The target is uridine kinase from Mycobacteriales, possibly a single domain of it: MSRSSQHDGSGIRRGSACHPGRAGPQEDPRAGVCCDGAVPQFVPITQDGLADLLADRLHALPGRRVIAVDAPDAAQPVAFAERAAERLRGTGRSAEVVALHDYVRPASLRMEFGREDEFSYRTAWFDYDAVRREVVDALREHGRWLPALWDETADRSARAAVRAAPADLVLFLAGPMLLGRDLAFDLTVRLDLSETALRRRTPQDEHWTIPALLRYDRENSETPTFSARWDHPDRPALSRD

The starting design is a 66-residue minibinder: MTLLEKIKSYFKKNESELSKEEKELLKKVIKVLEEKEDELDEVDSFGVDNEKNIFEVAAYVLAWYD

In silico complex, binder last:
């Protein structure tokens, strides 16, 4: 999966604010620390605690909203998104989840260079342009969204109907490599896996995706609204940098 | 190498170049790991196979186990 992402170095030493510095390389152990030399800080949290934080933040954001849950598949971002949506629905707000795997490209396009091609996984596996058009822009401009485009298992159209969005709908988009694609999310959640956790939690037949995930995270540096260490999903830790 | 051994090795190798905050973080996590190593089932599963994330792993261990 991907811990991978992405923060380059830029620290701010103005005494009162952290800036993301992307001193590029994730090879520096200090990458991702705050600009005034602070070390990383984590707070223990539960998955429900993080979902509650999201719900609290979304209370200040009325109307239709699109939220990213960015993570490798091994972090199970859809499962977390469903947990967060259920908690929002418990507060009376409409909420739904779009799984990025329902926007996978047809096999003929994504496997053009073989079944396990890293470049294809990073660039062509998921149809991010269709997500922008049919989910993000459609929600904002037309109050509707297409829940699924492609049935990955059957390798054919999902045959989903466009759905009308209630005026208060929060739409979670969950899957890998969402940040850094200019998709204009209202809030972003990153579920981080270390490279070791990524290797441990990824099925063996999907290990070929790991270099793509790590590279994507090195090359794409959008700072999430919330970032949590997800190596052990029963012991998450919220980043406080 | 165990997580404890990796962190001790990194600290010894780089001590003169670490900030005060970095030294304190690594010293704290070393103490926690020495006291609790047998209790931490997944210690070797933390991602310190390269040095890129050593401070994140140290901070995580402290958040949950200190």
């Amino acid at each position: 999966m991907s811990r991978s992402s992405q923060h380059d170095g830029s620290g701010i030493r103005r005494g009162s604010a952290c800036h993301p510095g992307r001193a590029g390389p994730q090879e520096d152990p200090r990458a991702g620390v705050c600009c005034d030399g602070a070390v990383p800080q984590f707070v223990p949290i539960t998955q429900d605690g993080l979902a509650d934080l999201l719900a609290d933040r979304l209370h200040a954001l009325p109307g239709r909203r699109v939220i990213a849950v960015d993570a490798p598949d091994a972090a199970q971002p859809v499962a977390f998104a469903e947990r967060a949506a259920e908690r929002l629905r418990g507060t009376g707000r409409s909420a739904e989840v779009v799984a990025l795997h329902d926007y996978v490209r047809p096999a003929s396009l994504r496997m053009e260079f073989g079944r396990e091609d890293e470049f294809s996984y990073r660039t062509a596996w998921f149809d991010y342009d269709a997500v922008r058009r049919e989910v993000v822009d459609a929600l904002r401009e037309h109050g509707r969204w297409l829940p699924a485009l492609w049935d990955e298992t059957a390798d054919r159209s999902a045959r989903a109907a466009v759905r009308a969005a209630p005026a208060d709908l929060v739409l979670f988009l969950a899957g890998p490599m969402l940040l850094g694609r200019d998709l204009a999310f209202d809030l972003t959640v990153r579920l981080d896996l270390s490279e070791t956790a990524l290797r441990r939690r990824t099925p063996q037949d999907e290990h070929w995706t790991i270099p793509a995930l790590l590279r994507y995270d090195r090359e794409n540096s959008e700072t999430p609204t919330f970032s949590a260490r997800w190596d052990h999903p029963d012991r998450p830790a919220l980043s406080r940098d | 190498m165990t997580l404890l051994e990796k962190i001790k090795s990194y600290f010894k190798k780089n001590e003169s170049e670490l900030s005060k905050e970095e030294k304190e973080l690594l010293k704290k996590v070393i103490k926690v790991l020495e006291e609790k190593e047998d209790e931490l089932d997944e210690v070797d599963s933390f991602g310190v196979d390269n040095e890129k994330n050593i401070f994140e792993v140290a901070a995580y261990v402290l958040a949950w186990y200190d």

The site combines a mostly nonpolar stretch of the target (Val39, Pro40, Phe42 and Pro44) with two arginines, Arg229 and Arg235. The binder lays its third helix across this surface, while its second helix and a loop reach the edges.

Structures and outcomes here are computed rather than measured, with each change in binding reflecting how a structure prediction model rates that variant's interface. Every step makes its swaps on the best binder so far, called the reference.

Q: What do K52R and W64F do to the starting design?

A: Predicted binding is reduced. The binder shifts, and its Arg52 forms salt bridges with the target's Asp192 and Asp231, though it also sits near the like charge of Arg229. The binder's Phe64 still touches target Pro44 and Arg235, but loses tryptophan's hydrogen bonds to the backbone of Arg235 and Pro236. That loss and the repulsion may outweigh the new bridges.

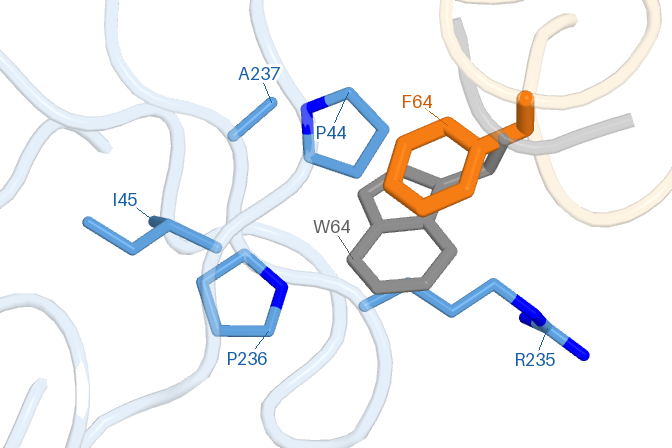
W64F beside target Pro44, Arg235 and Pro236, with the old side chain in gray, the new one in orange and target residues in blue. These views use one predicted model apiece and draw its polar contacts as dashes; some don't hold up in repeat predictions, and the text doesn't count them.

Q: How do E22W, K52F and F55W fare?

A: They come out far behind in the prediction, and the binder cannot be placed reliably. In the reference, its Glu22 rests against target Val39 and its Phe55 against target Pro40. Tryptophans may be too bulky there, but there are no trustworthy new contacts to confirm it.

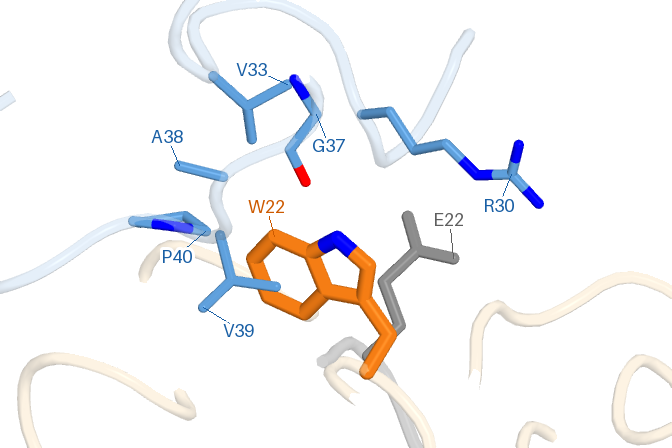
E22W overlaid on the reference pose, near target Gly37, Val39 and Pro40.

Q: What about G47T, F55M and A59I?

A: The result is a large predicted loss, with no dependable binding arrangement. The binder's Ala59 normally nestles against target Pro40 and Phe42, where a branched isoleucine might not fit. Removing the neighboring Phe55 ring or the flexibility of the binder's Gly47 could also contribute.

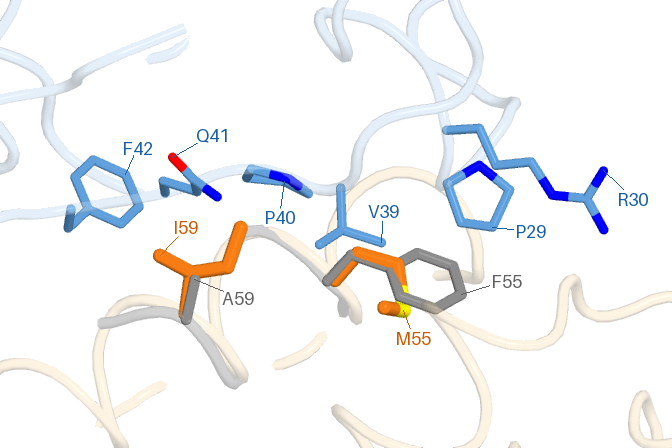
A59I and F55M superimposed on the reference pose, beside target Pro40 and Phe42.

Q: What happens with F46I and E56K?

A: The variant is predicted to bind worse. Binder position 46 only grazes the target with either side chain. At position 56, lysine keeps glutamate's contact with target Pro40 but, being positive, cannot keep its salt bridge to target Arg229. That is the clearest change, although this pair does not establish it as the cause.

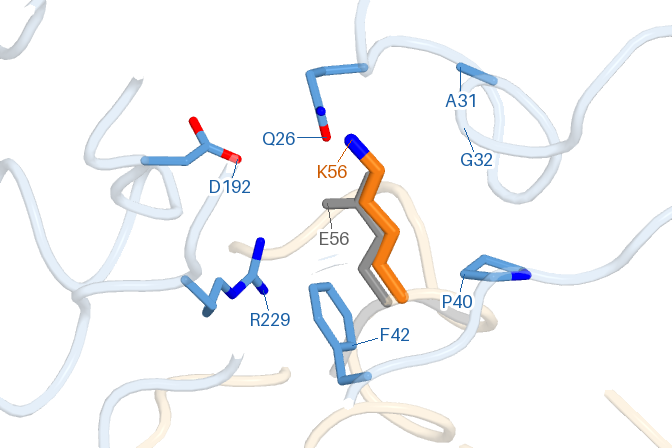
E56K with target Pro40, Phe42 and Arg229.

Q: How does the binder's loop respond to E42T, D44N and F46T?

A: The design underperforms badly in silico, and its position on the target becomes uncertain. The binder's Glu42 forms a salt bridge with target Arg235 in the reference, which a short, neutral threonine cannot reproduce. The other two positions make little or no contact beforehand, so E42T is a plausible but unproven culprit.

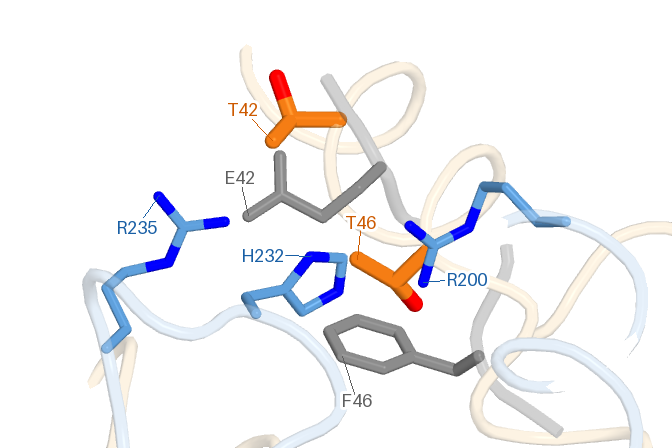
F46T and E42T overlaid on the reference pose, with target Arg200, His232 and Arg235.

Q: What comes of E51D and A59V?

A: Predicted binding is sharply reduced, and no convincing complex emerges. The binder's Glu51 has no lasting target contact, which points toward Ala59. Valine, like isoleucine, branches right next to the backbone, so it may crowd target Pro40 and Phe42. It also suits a helix less well than alanine does.

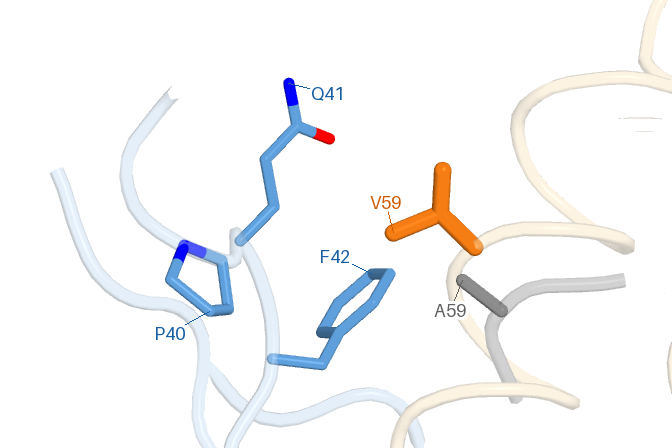
A59V next to target Pro40, Gln41 and Phe42.

Q: Where do E22Q, D41E and K52E take the design?

A: It comes out ahead in the prediction and becomes the reference. The binder's Gln22 keeps the contact with target Val39 and adds Gly37. As the binder repositions, its Ser19 also meets that glycine and hydrogen-bonds to its backbone. Neither new glutamate touches the target steadily, so a closer fit to this target loop may explain the gain, though no single swap can claim it.

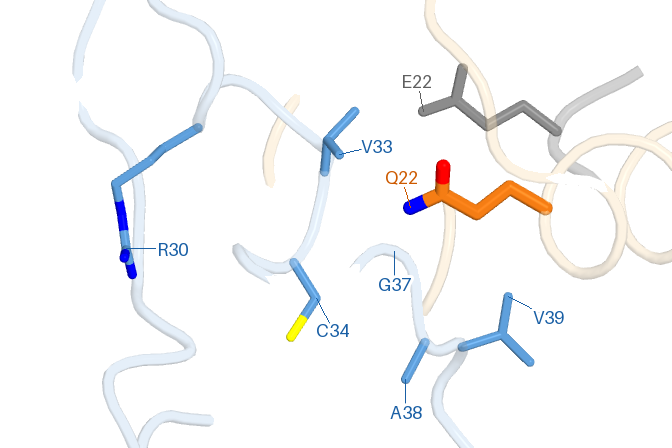
E22Q alongside target Gly37, Ala38 and Val39.

Q: What is the effect of T2S with E56K?

A: This pair gives a predicted loss. Binder position 2 stays clear of the target before and after. Lys56 again touches target Pro40 without the salt bridge to Arg229, and the binder sits differently on the site.

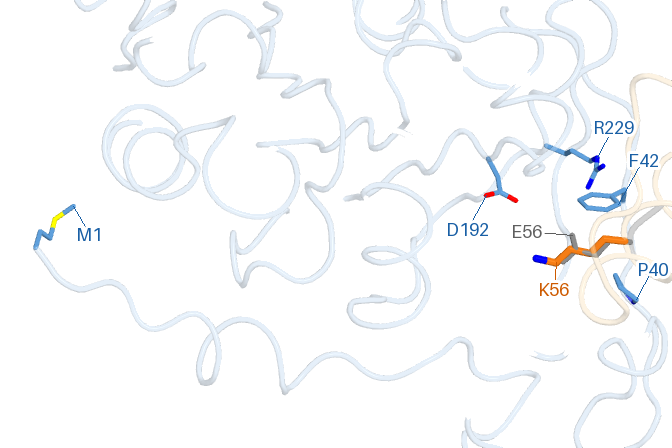
E56K among target Pro40, Phe42, Asp192 and Arg229.

Q: And S9K with E56K?

A: It underperforms the reference in silico. Neither serine nor lysine at position 9, in the binder's first helix, makes a stable target contact. The visible changes are familiar: the binder moves, staying against target Pro40 but giving up the bridge to Arg229.

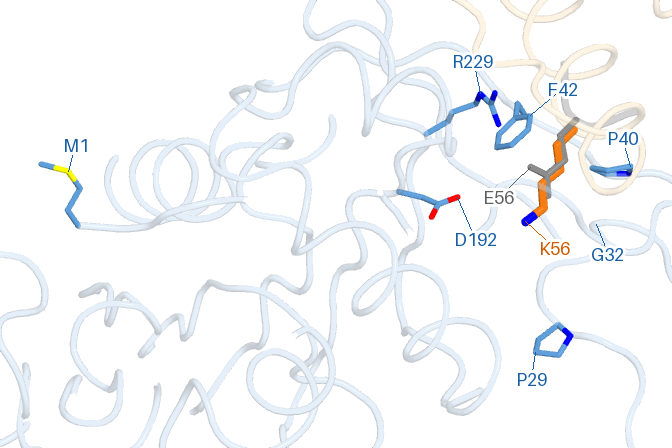
E56K shown with target Gly32, Pro40 and Arg229.

Q: How do L18R and F55E compare with the reference?

A: They are predicted to bind worse. Binder position 18 remains off the interface. Glu55 still meets target Pro40, but a charged carboxylate is probably a poorer partner for proline's ring than an aromatic face. The binder also shifts, and its Asp49 loses a hydrogen bond to target Thr196.

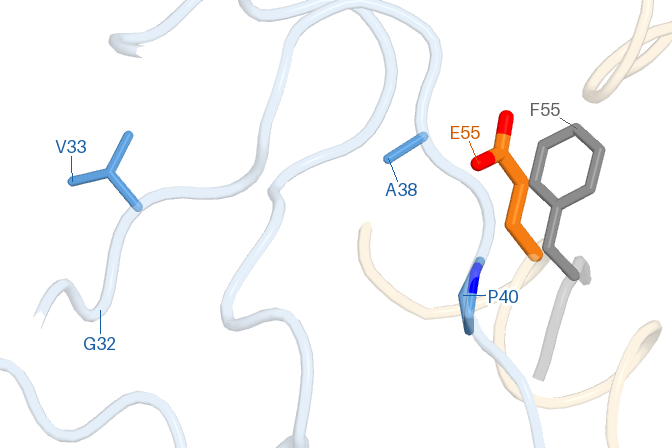
F55E near target Val33, Ala38 and Pro40.

Q: What about L40I with E56K?

A: Predicted binding is improved, and both swaps enter the reference. The contacts do not explain why. Binder position 40 has no regular target contact in either form, Lys56 keeps target Pro40 while losing the Arg229 bridge, and the shifted binder drops its hydrogen bond from Asp49 to target Thr196.

Since E56K comes out behind with three other partners, L40I may help indirectly, perhaps by reshaping the binder's loop. Either way, a design can come out ahead without that salt bridge.

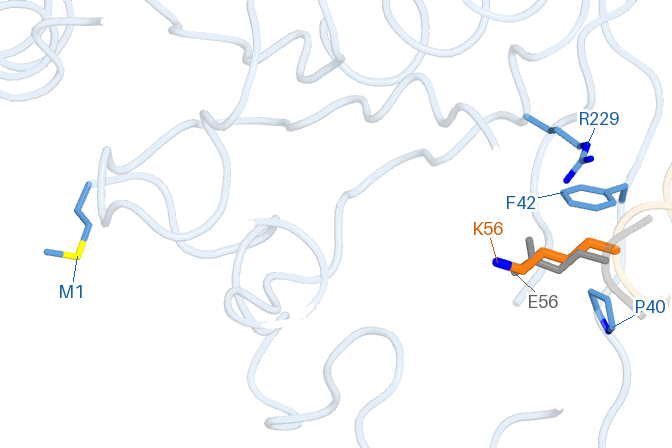
E56K beside target Pro40, Phe42 and Arg229.

Q: What follows from E42F and A63I?

A: The variant falls far behind in the prediction. Binder position 42 still touches target His232 but loses its salt bridge to Arg235. The binder's Ile63 reaches target Pro44 and Ala237 as well as alanine's partners, Phe42 and Val43.

The binder moves, however, and its Tyr60 no longer leans on target Arg235. Its Asp49 regains the bond to target Thr196 but nears the like charge of Glu195. The added nonpolar contact seems not to make up for a looser hold on Arg235.

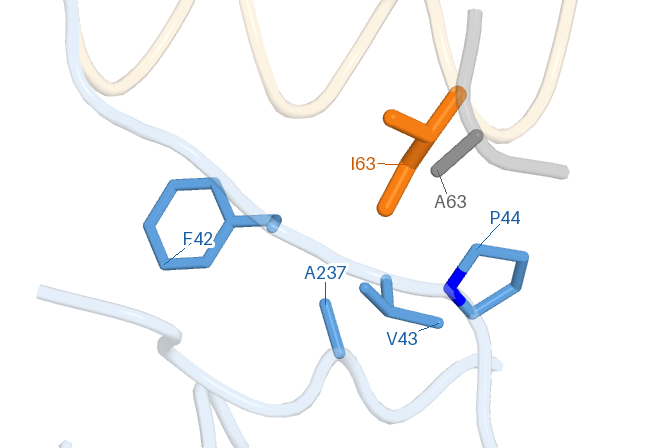
A63I with target Phe42, Val43, Pro44 and Ala237.

Q: What do S16G and N53A change?

A: They bring a predicted gain and are carried into the reference. Binder position 16 lies away from the interface throughout, and Ala53 gives up asparagine's hydrogen bond to target Arg229, so the contacts offer no explanation. Alanine's preference for helices might steady the binder's third helix, but neither swap is tested alone.

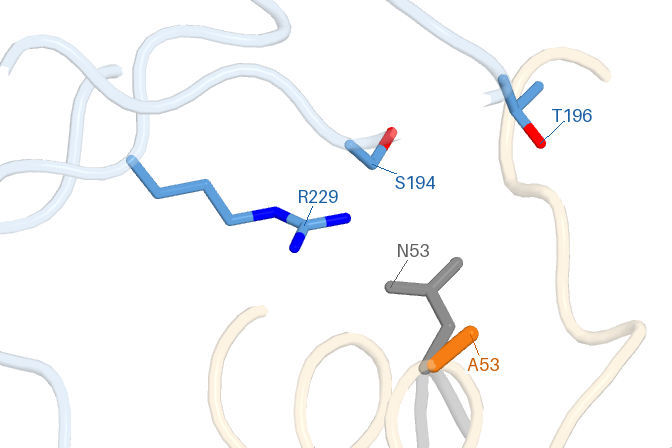
N53A near target Ser194, Thr196 and Arg229.

Q: How do E52L and Y60F turn out?

A: The design is predicted to bind much worse and has no reliable placement. The binder's Glu52 has no steady contact to lose, whereas its Tyr60 lies against target Phe42, Arg229, Arg235 and Ala237 and hydrogen-bonds to the Arg235 backbone. Phenylalanine keeps the ring but lacks the hydroxyl, suggesting that this bond matters, though the leucine may share the blame.

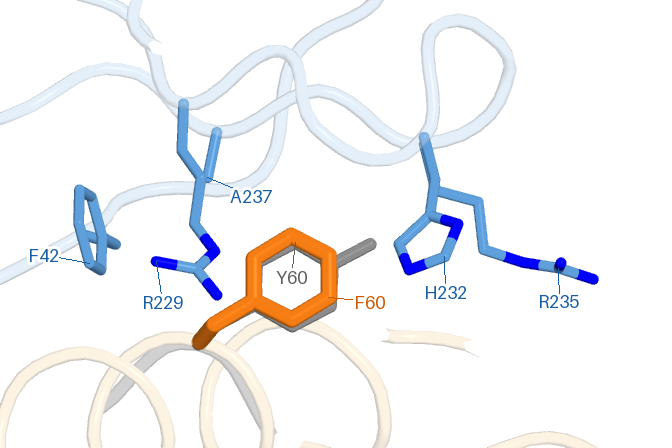
Y60F superimposed on the reference pose, with target Phe42, Arg229, Arg235 and Ala237.

Q: What happens with F55K, Y60F and A63M?

A: Predicted binding drops steeply, leaving the complex too uncertain to read. The tyrosine hydroxyl is missing again, a charged side chain replaces the ring facing target Pro40, and a long methionine replaces the alanine against target Phe42. Any of these could contribute.

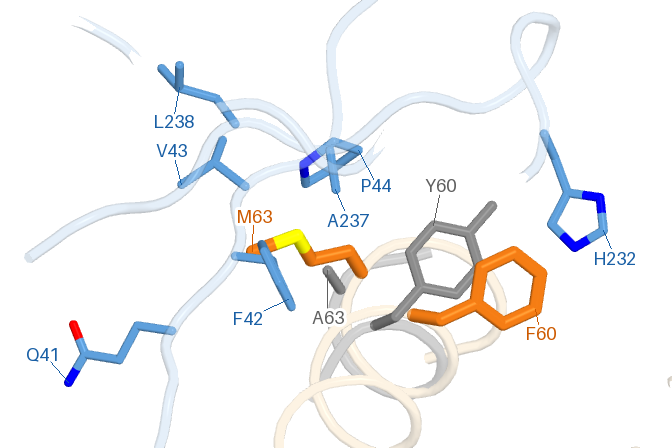
Y60F and A63M overlaid on the reference pose, beside target Phe42, Pro44 and Ala237.

The best design overall is the reference from the S16G and N53A step: MTLLEKIKSYFKKNEGELSKEQKELLKKVIKVLEEKEDEIEEVDSFGVDNEEAIFKVAAYVLAWYD

It carries S16G, E22Q, L40I, D41E, K52E, N53A and E56K. Its interface is modelled with confidence, and it is predicted to bind far better than the starting design.

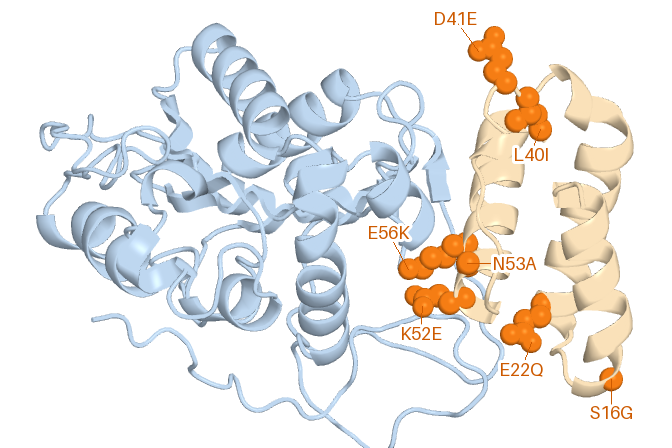
The final complex, with the target in pale blue, the binder in pale orange and side chains that differ from the start as orange spheres.

For this target, the predictions favor a binder whose third helix carries the interface with a mix of aromatic and small side chains. The binder's Phe55 covers target Pro40, while its Ala59 and Ala63 sit close against target Phe42. Its Tyr60 and Trp64 combine broad rings with hydrogen bonds to the target backbone around Arg235, an arginine that also takes a salt bridge from the binder's Glu42 and a hydrogen bond from its Tyr65.

At the edges, the favored design sets its polar Ser19 and Gln22 by target Gly37, its Leu25 on target Val39, and its Ser45 and Phe46 by target His232. Polar bonds from binder positions 53 and 56 to target Arg229 appear dispensable, although Lys56 comes out ahead only alongside L40I.

Because every step combines swaps, the cautions are inferences. The predictions lean against larger side chains at binder positions 59 and 63, a charge at 55, removing the acid at 42, and rings at 60 or 64 that cannot donate a hydrogen bond.